How can a small helical protein grip a patch of exposed strands, where valine, alanine and threonine lie beside a few charged side chains? That is the problem posed by this target, a pyridoxamine 5'-phosphate oxidase family protein from an unclassified Streptomyces.

Target sequence: MFQDDGFRALDRQECLRLLSKVPIGRVVYTRKALPAVLPVNFSLDADSSVVLFTSSGSDLVRAIDGVVVAFEVDDFRAETESGWSVVVTGRADIVTDPAEHERLSRTGPRSWMPVRDGVFVRIESEIVTGRELQGTREAR

Starting binder, 68 residues: MSREELERELEEVKAKPDRTKEAFDRAFRRFIRDGGGDAREDFVRALREWISLAKRAQRIQLRLRELQ

Modelled complex:
């Protein structure tokens, strides 16, 4: 295990496994010349793509359709000074196929709040990067 | 920090996003195409810079909203 400051690089399979444990991540995108970050519910689909569920009228949807975005998920615990971070990078597309929309309504991400005009967005997992902080293994 | 200082900082962030996003997109395409170690390192650096800029912009915007 090679660590510069307590971080260990994670391979793709480890990253995808960790993503299945957390229901909220953050989309990093560009909106009106500003970089932006928005938390959203998500899940992994069978092909390891990230699927979001959000309002169809949102600025997010308008800004990311057909664009390469980053999707960041982390889970750090201050008490143990440990955790992990995963970023999925790839093209985002609105799910427009009715059969896929219906399937995702049954198997995809669930909104914790009601969403009146929900749409699914798929981010291809073209590049997956991640790292894990085990805490300072040599701490004190 | 004053409203004027925050607005100035936000304009600096706006001046950078196209270059940072453009660099990120270029690094992404190169890494997808070539897969080499140098391309990966360039991509990771560009990704981190872009995410960092996005989080900074968000913090500035939240602070500006608090001053209104």
């Amino acid at each position: 295990m090679f660590q510069d400051d307590g971080f260990r690089a994670l391979d793709r399979q480890e990253c995808l496994r960790l993503l299945s444990k957390v229901p909220i991540g953050r989309v990093v995108y560009t909106r009106k010349a500003l970089p932006a970050v928005l938390p959203v519910n998500f899940s992994l689909d069978a092909d390891s793509s990230v699927v979001l569920f959000t309002s169809s009228g949102s600025d997010l949807v308008r800004a990311i359709d057909g664009v390469v975005v980053a999707f960041e998920v982390d889970d750090f615990r201050a008490e143990t000074e440990s955790g992990w971070s995963v970023v999925v990078t790839g093209r985002a597309d609105i799910v427009t196929d009715p059969a896929e929309h219906e399937r995702l309504s049954r198997t995809g991400p669930r909104s914790w709040m009601p969403v009146r005009d929900g749409v699914f967005v798929r981010i291809e997992s073209e590049i997956v990067t991640g790292r894990e902080l085990q805490g300072t293994r040599e701490a004190r | 920090m004053s409203r004027e200082e925050l607005e100035r900082e936000l304009e600096e962030v706006k001046a950078k996003p196209d270059r940072t996003k453009e660099a990120f997109d270029r690094a992404f395409r190169r890494f997808i195409r070539d897969g080499g170690g140098d391309a990966r390192e360039d991509f990771v650096r560009a990704l981190r810079e872009w995410i960092s800029l996005a989080k900074r912009a968000q913090r500035i915007q939240l602070r500006l909203r608090e001053l209104q």

All structures here are computed, and every effect on binding is a judgement from those models rather than a measurement. Each candidate mutates the working design, the best binder so far, which at the outset meets the target with two helices.

Would F43E/Q61L disrupt binding to the target?

Result: Yes, predicted binding is severely disrupted. F43, on helix 2, rests against target T89 and I127, while binder Q61 only grazes target L34. The candidate has no reliable placement; a carboxylate in place of a packed ring is the likelier cause.

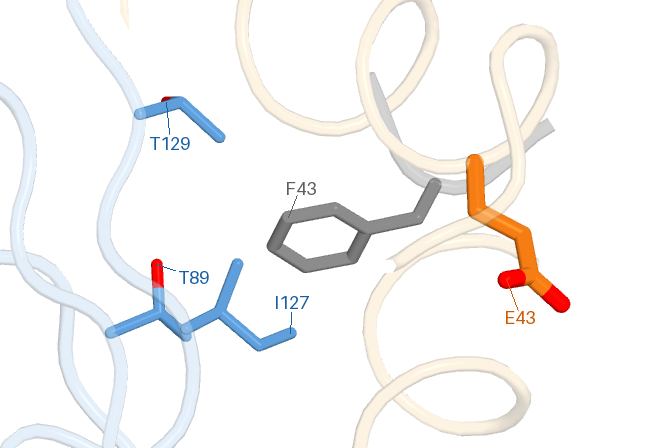
F43E near target T89, I127 and T129, with the old side chain gray, the new one orange and target residues blue. Dashes in these pictures mark polar contacts in a single prediction; some don't hold up in repeat predictions, and the text doesn't count them.

How is the effect of F43A/K55S best characterised?

Result: Very unfavourable: modelled binding suffers greatly. Alanine removes the ring at 43, and serine removes the charge that pairs binder K55 with target E72. Either loss could explain why no convincing complex emerges.

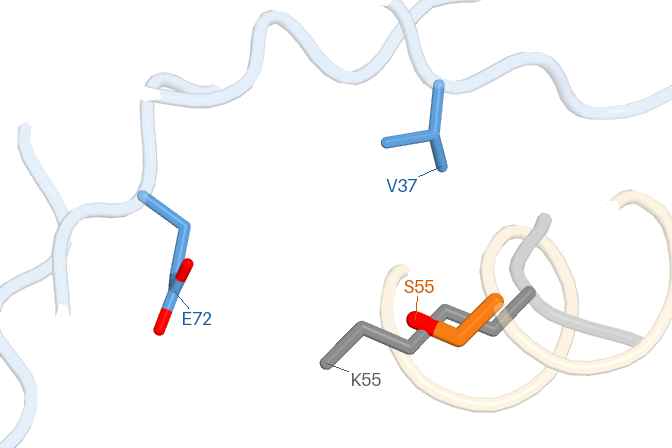
K55S beside target V37 and E72.

What is the net effect of giving the working design V13K/L47K/A54S?

Result: A large predicted loss in binding. Binder V13 touches target P35, L47 meets target V87, and A54 sits against target P35 and A36. The new contacts are uncertain, but charged and polar groups plausibly suit these nonpolar partners poorly.

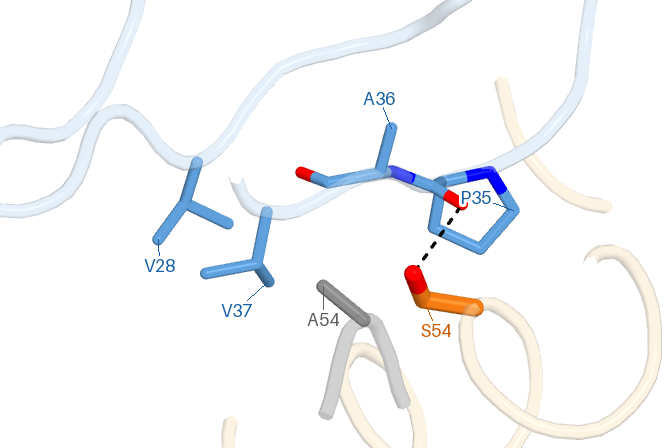
A54S among target V28, P35, A36 and V37.

How would binding shift if the binder took on F43V/L47V?

Result: It is predicted to weaken sharply. F43 and L47, a turn apart on helix 2, cover target V87, T89 and I127. Valine is still hydrophobic, yet no dependable pose results, suggesting that reach or shape matters too.

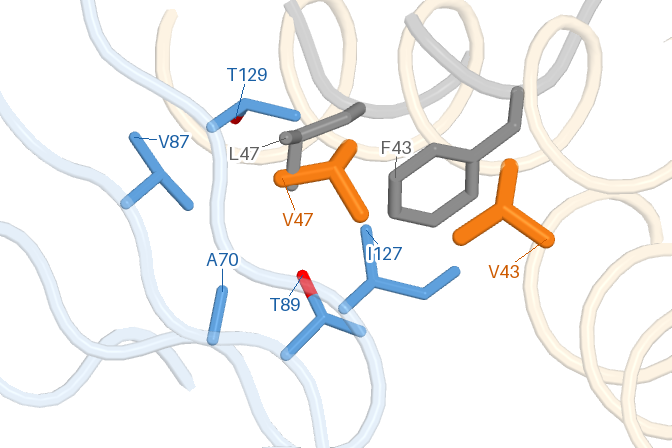
L47V and F43V with target A70, V87, T89, I127 and T129.

Relative to the working design, would L47Y/A54P/K55Y be expected to raise or lower binding?

Result: Lower it, most likely by a lot. The mutations replace helix 2 side chains that meet target V87, P35, A36 and E72. Tyrosine cannot keep the salt bridge and proline may distort the helix, though the candidate's position is too uncertain to tell which matters.

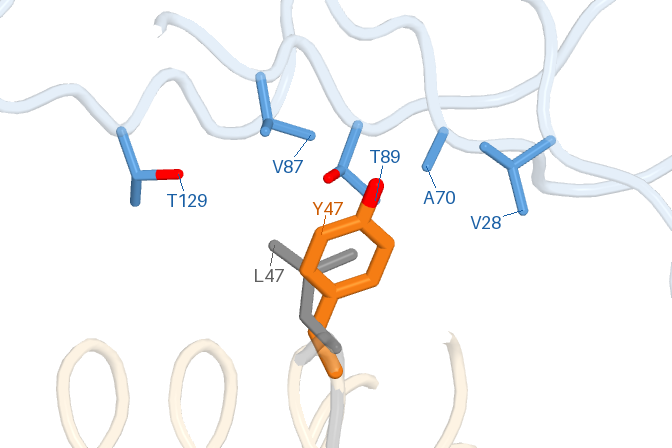
L47Y, overlaid on the earlier pose, with target V28, A70, V87, T89 and T129.

Would L10A/D18E/G36T disrupt binding?

Result: Yes, computed binding weakens. On helix 1, A10 loses the leucine's contact with target L34. Binder positions 18 and 36 make no lasting contact before or after. Elsewhere, binder A54 leaves target A36, and binder K55 approaches the like-charged target R26, either of which could contribute.

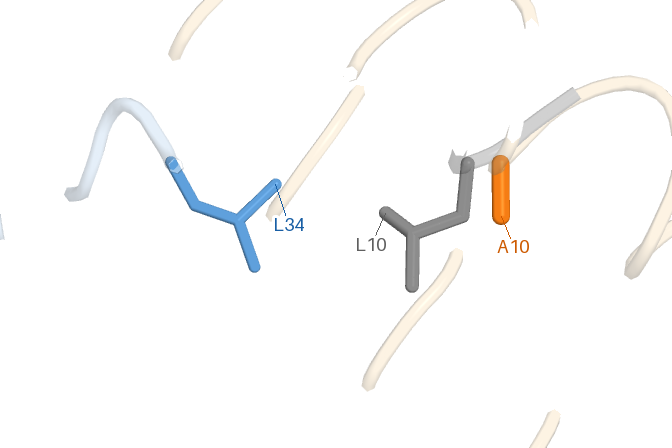
L10A beside target L34.

How is the effect of P17K/F31Y best described?

Result: Strongly unfavourable for predicted binding. On helix 1, P17 lies against target A33 and P35, and F31 against target I127. Both mutations add polarity at nonpolar contacts, perhaps explaining why the candidate cannot be placed reliably.

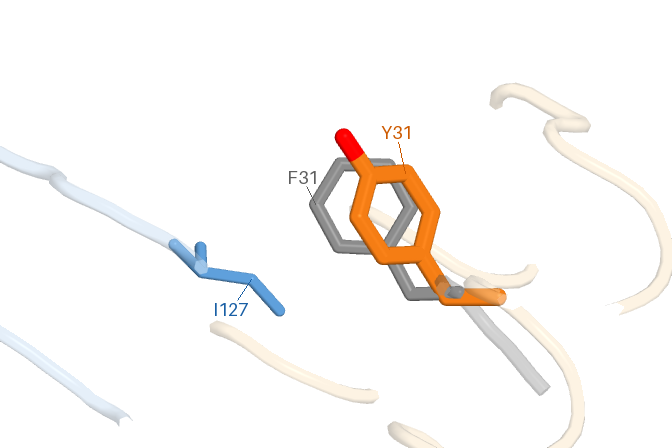
F31Y, overlaid on the earlier pose, beside target I127.

What is the net effect of L10A/P17T/W50F?

Result: A large predicted gain in binding, and this becomes the working design. Binder T17 keeps target A33 and P35 and adds T30 and L34. On helix 2, the smaller F50 keeps target V28 and Y29, trading V69 and A70 for T30. Binder K21 also gains target T30, and binder A57 gains target P35.

Against that, binder A10 loses target L34, A54 loosens from target A36, and Q58 loses its hydrogen bond to the target V37 backbone. A closer fit around target T30 may outweigh these losses, but no single mutation can take the credit.

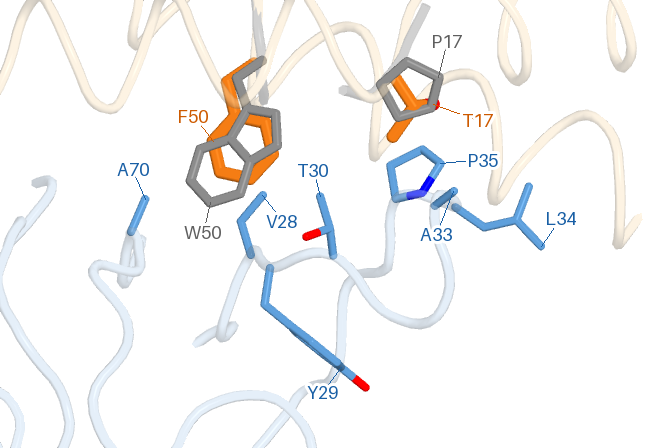
W50F and P17T with target V28, Y29, T30, A33, L34, P35 and A70.

How would binding shift with F28V/I32Q/R40E?

Result: It is expected to weaken greatly. F28, on helix 1, spans target V68, T89, G90, E126 and I127, and binder I32 shares the last two. Binder R40 merely brushes target T129. The pose becomes uncertain, plausibly because so much nonpolar covering is removed.

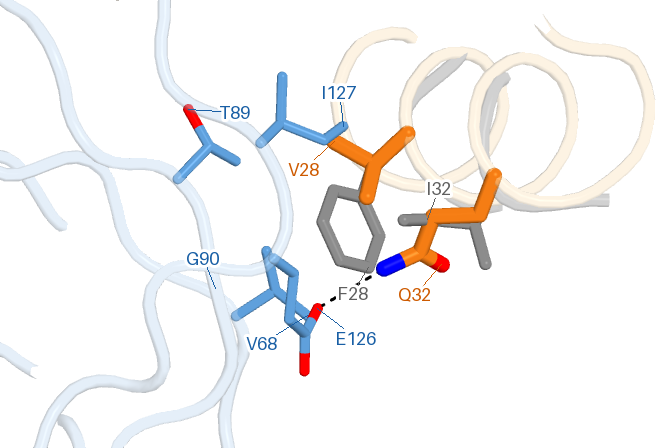
F28V and I32Q with target V68, T89, G90, E126 and I127.

Would F24W/I32E be expected to raise or lower binding?

Result: Lower it substantially, most likely. Binder F24 nestles against target V68, V69 and T89, where tryptophan may be too bulky. Glutamate at binder position 32 could also repel target E126. No trustworthy pose is available to check either idea.

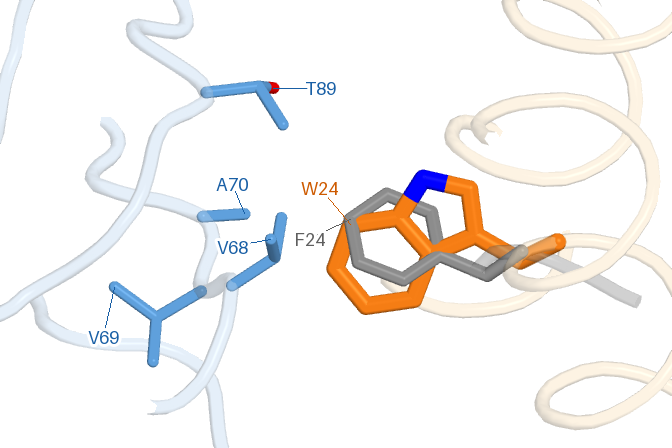
F24W with target V68, V69, A70 and T89.

Would D25N/A54M/Q58E disrupt binding?

Result: Yes, badly, by prediction. The original side chains touch only lightly: D25 at target V68, A54 at target V28 and P35 to V37, and Q58 at target V37. Methionine might lack room, but these faint contacts do not explain why the candidate finds no settled position.

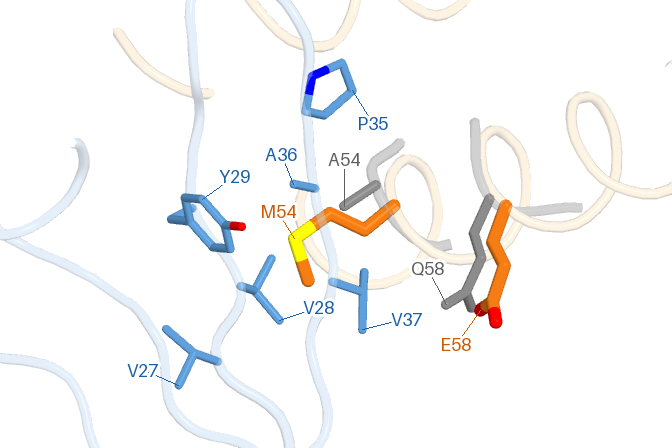
A54M and Q58E, overlaid on the earlier pose, with target V28, P35, A36 and V37.

How should the effect of F28M/A54G be characterised?

Result: Very unfavourable: computed binding suffers heavily. A flexible chain replaces the ring lying across target V68, T89 and I127, while glycine may loosen helix 2. With the new geometry unresolved, both remain suspects.

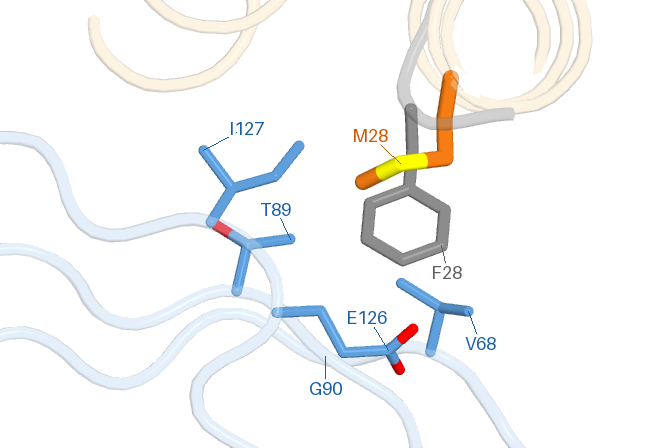
F28M, overlaid on the earlier pose, with target V68, T89, G90, E126 and I127.

What is the net effect of T17V/F28M/I32L?

Result: A large loss in modelled binding. Each mutation sheds a contact: V17 loses target T30, M28 loses target G90, and L32 loses target E126. All the replacements are hydrophobic, so the cost may lie in shape or in the missing threonine hydroxyl.

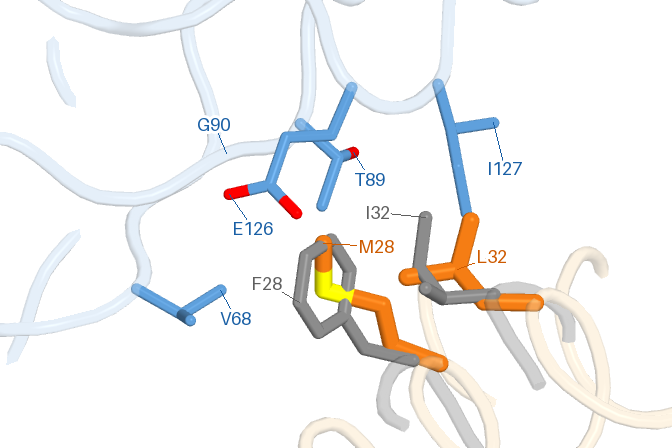
F28M and I32L with target V68, T89, G90, E126 and I127.

How would binding shift if the binder took on F28T/R40E?

Result: It is predicted to weaken. Of the ring's partners, binder T28 retains only target T89, and binder E40 gives up the faint touch on target T129. Lost packing is the likely cost, although the drop is milder than for the earlier candidates that replace F28.

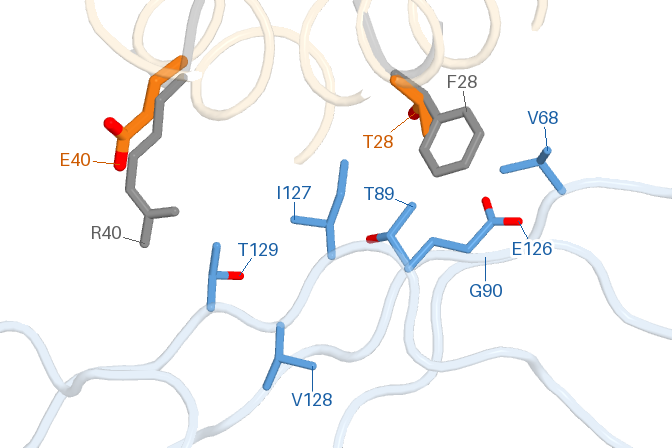
F28T and R40E with target V68, T89, G90 and E126 to T129.

Would D25L/F28N/I32R be expected to raise or lower binding?

Result: Lower it, probably steeply. Polar side chains replace the binder's covering over target T89 and I127, which may remove the benefit of burying that surface. Leucine at 25, a position near target V68, does not rescue the candidate, whose placement is uncertain.

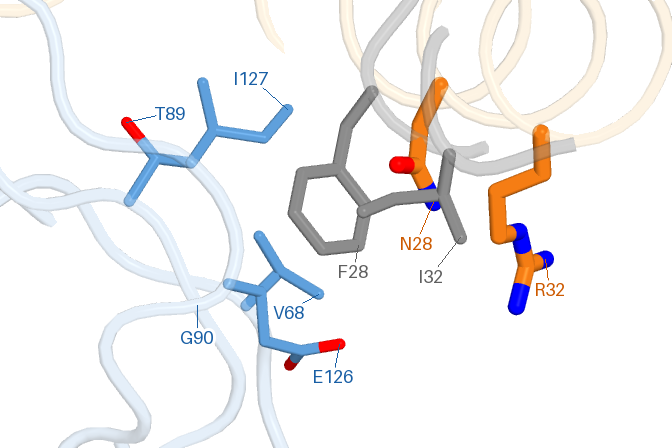
F28N and I32R, overlaid on the earlier pose, with target V68, T89, G90, E126 and I127.

Would K21R/I32V/L47F disrupt binding?

Result: Yes, the predicted disruption is severe. Binder K21 touches target T30 and hydrogen bonds to the target V68 backbone, while binder I32 and L47 meet target I127 and V87 respectively. Each mutation preserves charge or nonpolar character, yet no clear pose survives, hinting at a need for particular shapes.

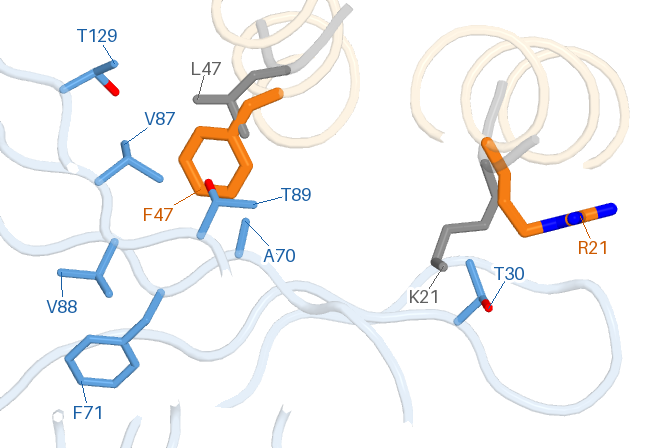
K21R and L47F, overlaid on the earlier pose, with target T30, A70, V87, T89 and T129.

How is the effect of K14R/R40E best characterised?

Result: Favourable: predicted binding improves, and both mutations join the working design. R14, on helix 1, leans on target L34 as lysine does, and binder E40 loses the arginine's glancing contact with target T129. These contacts do not explain the gain, and neither mutation is tested alone.

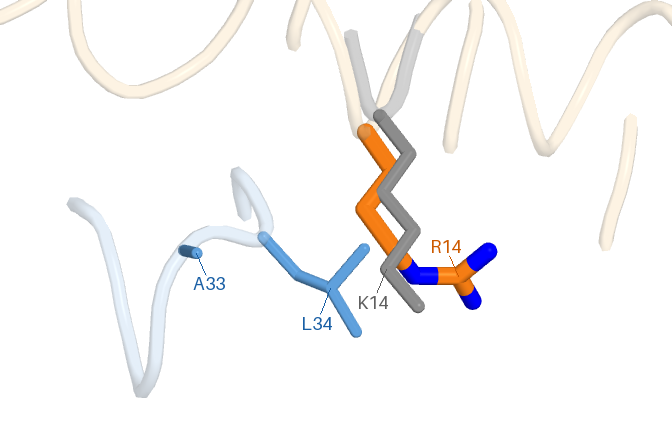
K14R beside target A33 and L34.

What is the net effect of V44L/I51L?

Result: No appreciable change in predicted binding, so the working design stays. On helix 2, L44 gains target T129, while L51 keeps target V28 but loses V87. The salt bridge from binder K55 to target E72 disappears, as does the like-charge approach of binder R48 to target R131. Gains and losses may cancel.

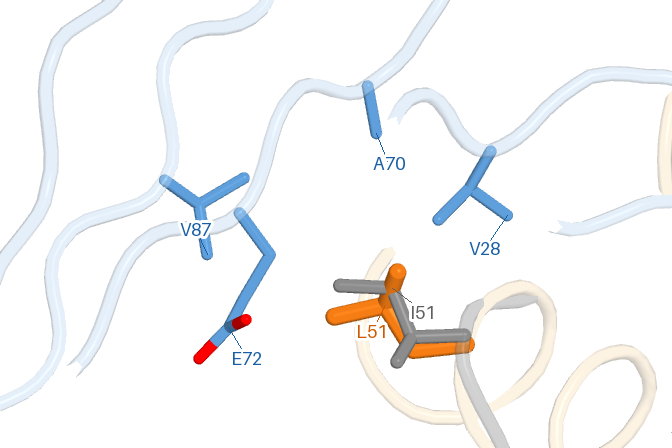
I51L with target V28, A70, E72 and V87.

How would binding shift with K21H/Q58F?

Result: It is expected to weaken markedly. Histidine may be too short to reproduce the bond from binder K21 to the target V68 backbone, and phenylalanine adds bulk where Q58 skims target V37. Without a reliable pose, both explanations are tentative.

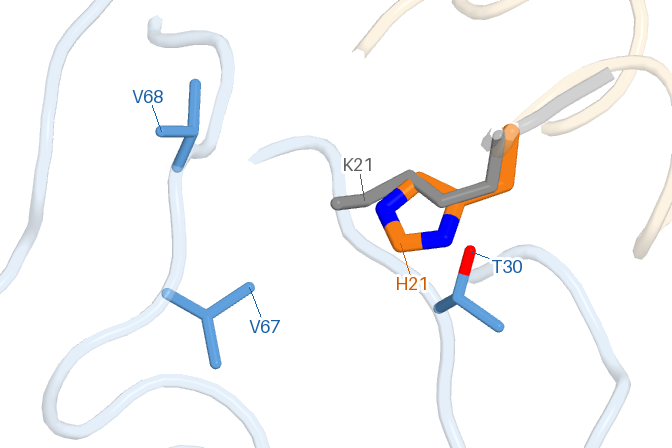
K21H with target T30, V67 and V68.

The best design overall carries L10A/K14R/P17T/R40E/W50F. Its interface is modelled with confidence, and its predicted binding is far better than that of the starting binder.

Final sequence: MSREELEREAEEVRAKTDRTKEAFDRAFRRFIRDGGGDAEEDFVRALREFISLAKRAQRIQLRLRELQ

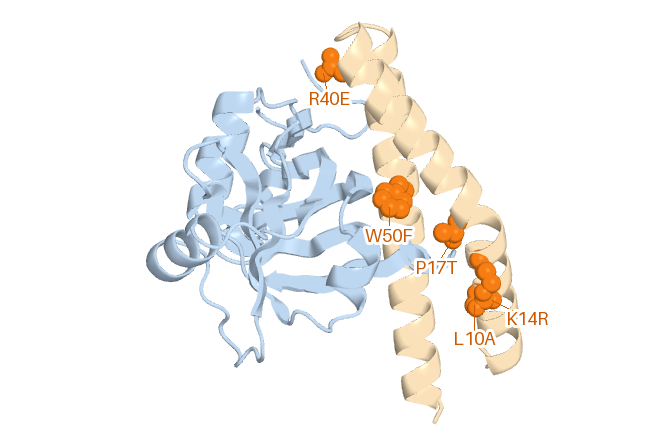
The final complex, with the target pale blue, the binder pale orange and side chains that differ from the start as orange spheres.

For this target, the predictions favour a closely fitted nonpolar face. Binder F24, F28, F31, I32, F43 and L47 cover the strands around target V68, V87, T89 and I127, with the F28 ring spreading most widely. Binder F50 and I51 meet target V28, while binder V13, L53 and A57 gather around target P35. The favoured arrangement at target T30 combines threonine at 17, phenylalanine at 50 and lysine at 21, which also reaches the target backbone. R14 and E40 in the binder are favoured as a pair, for unclear reasons, and the salt bridge from binder K55 appears dispensable in at least one setting.

The predictions argue against adding charge to the nonpolar face, shrinking the rings at binder positions 28 and 43, or replacing the small, helix-friendly A54. Even conservative swaps deserve caution. Because every candidate combines mutations, these preferences are inferences about each position.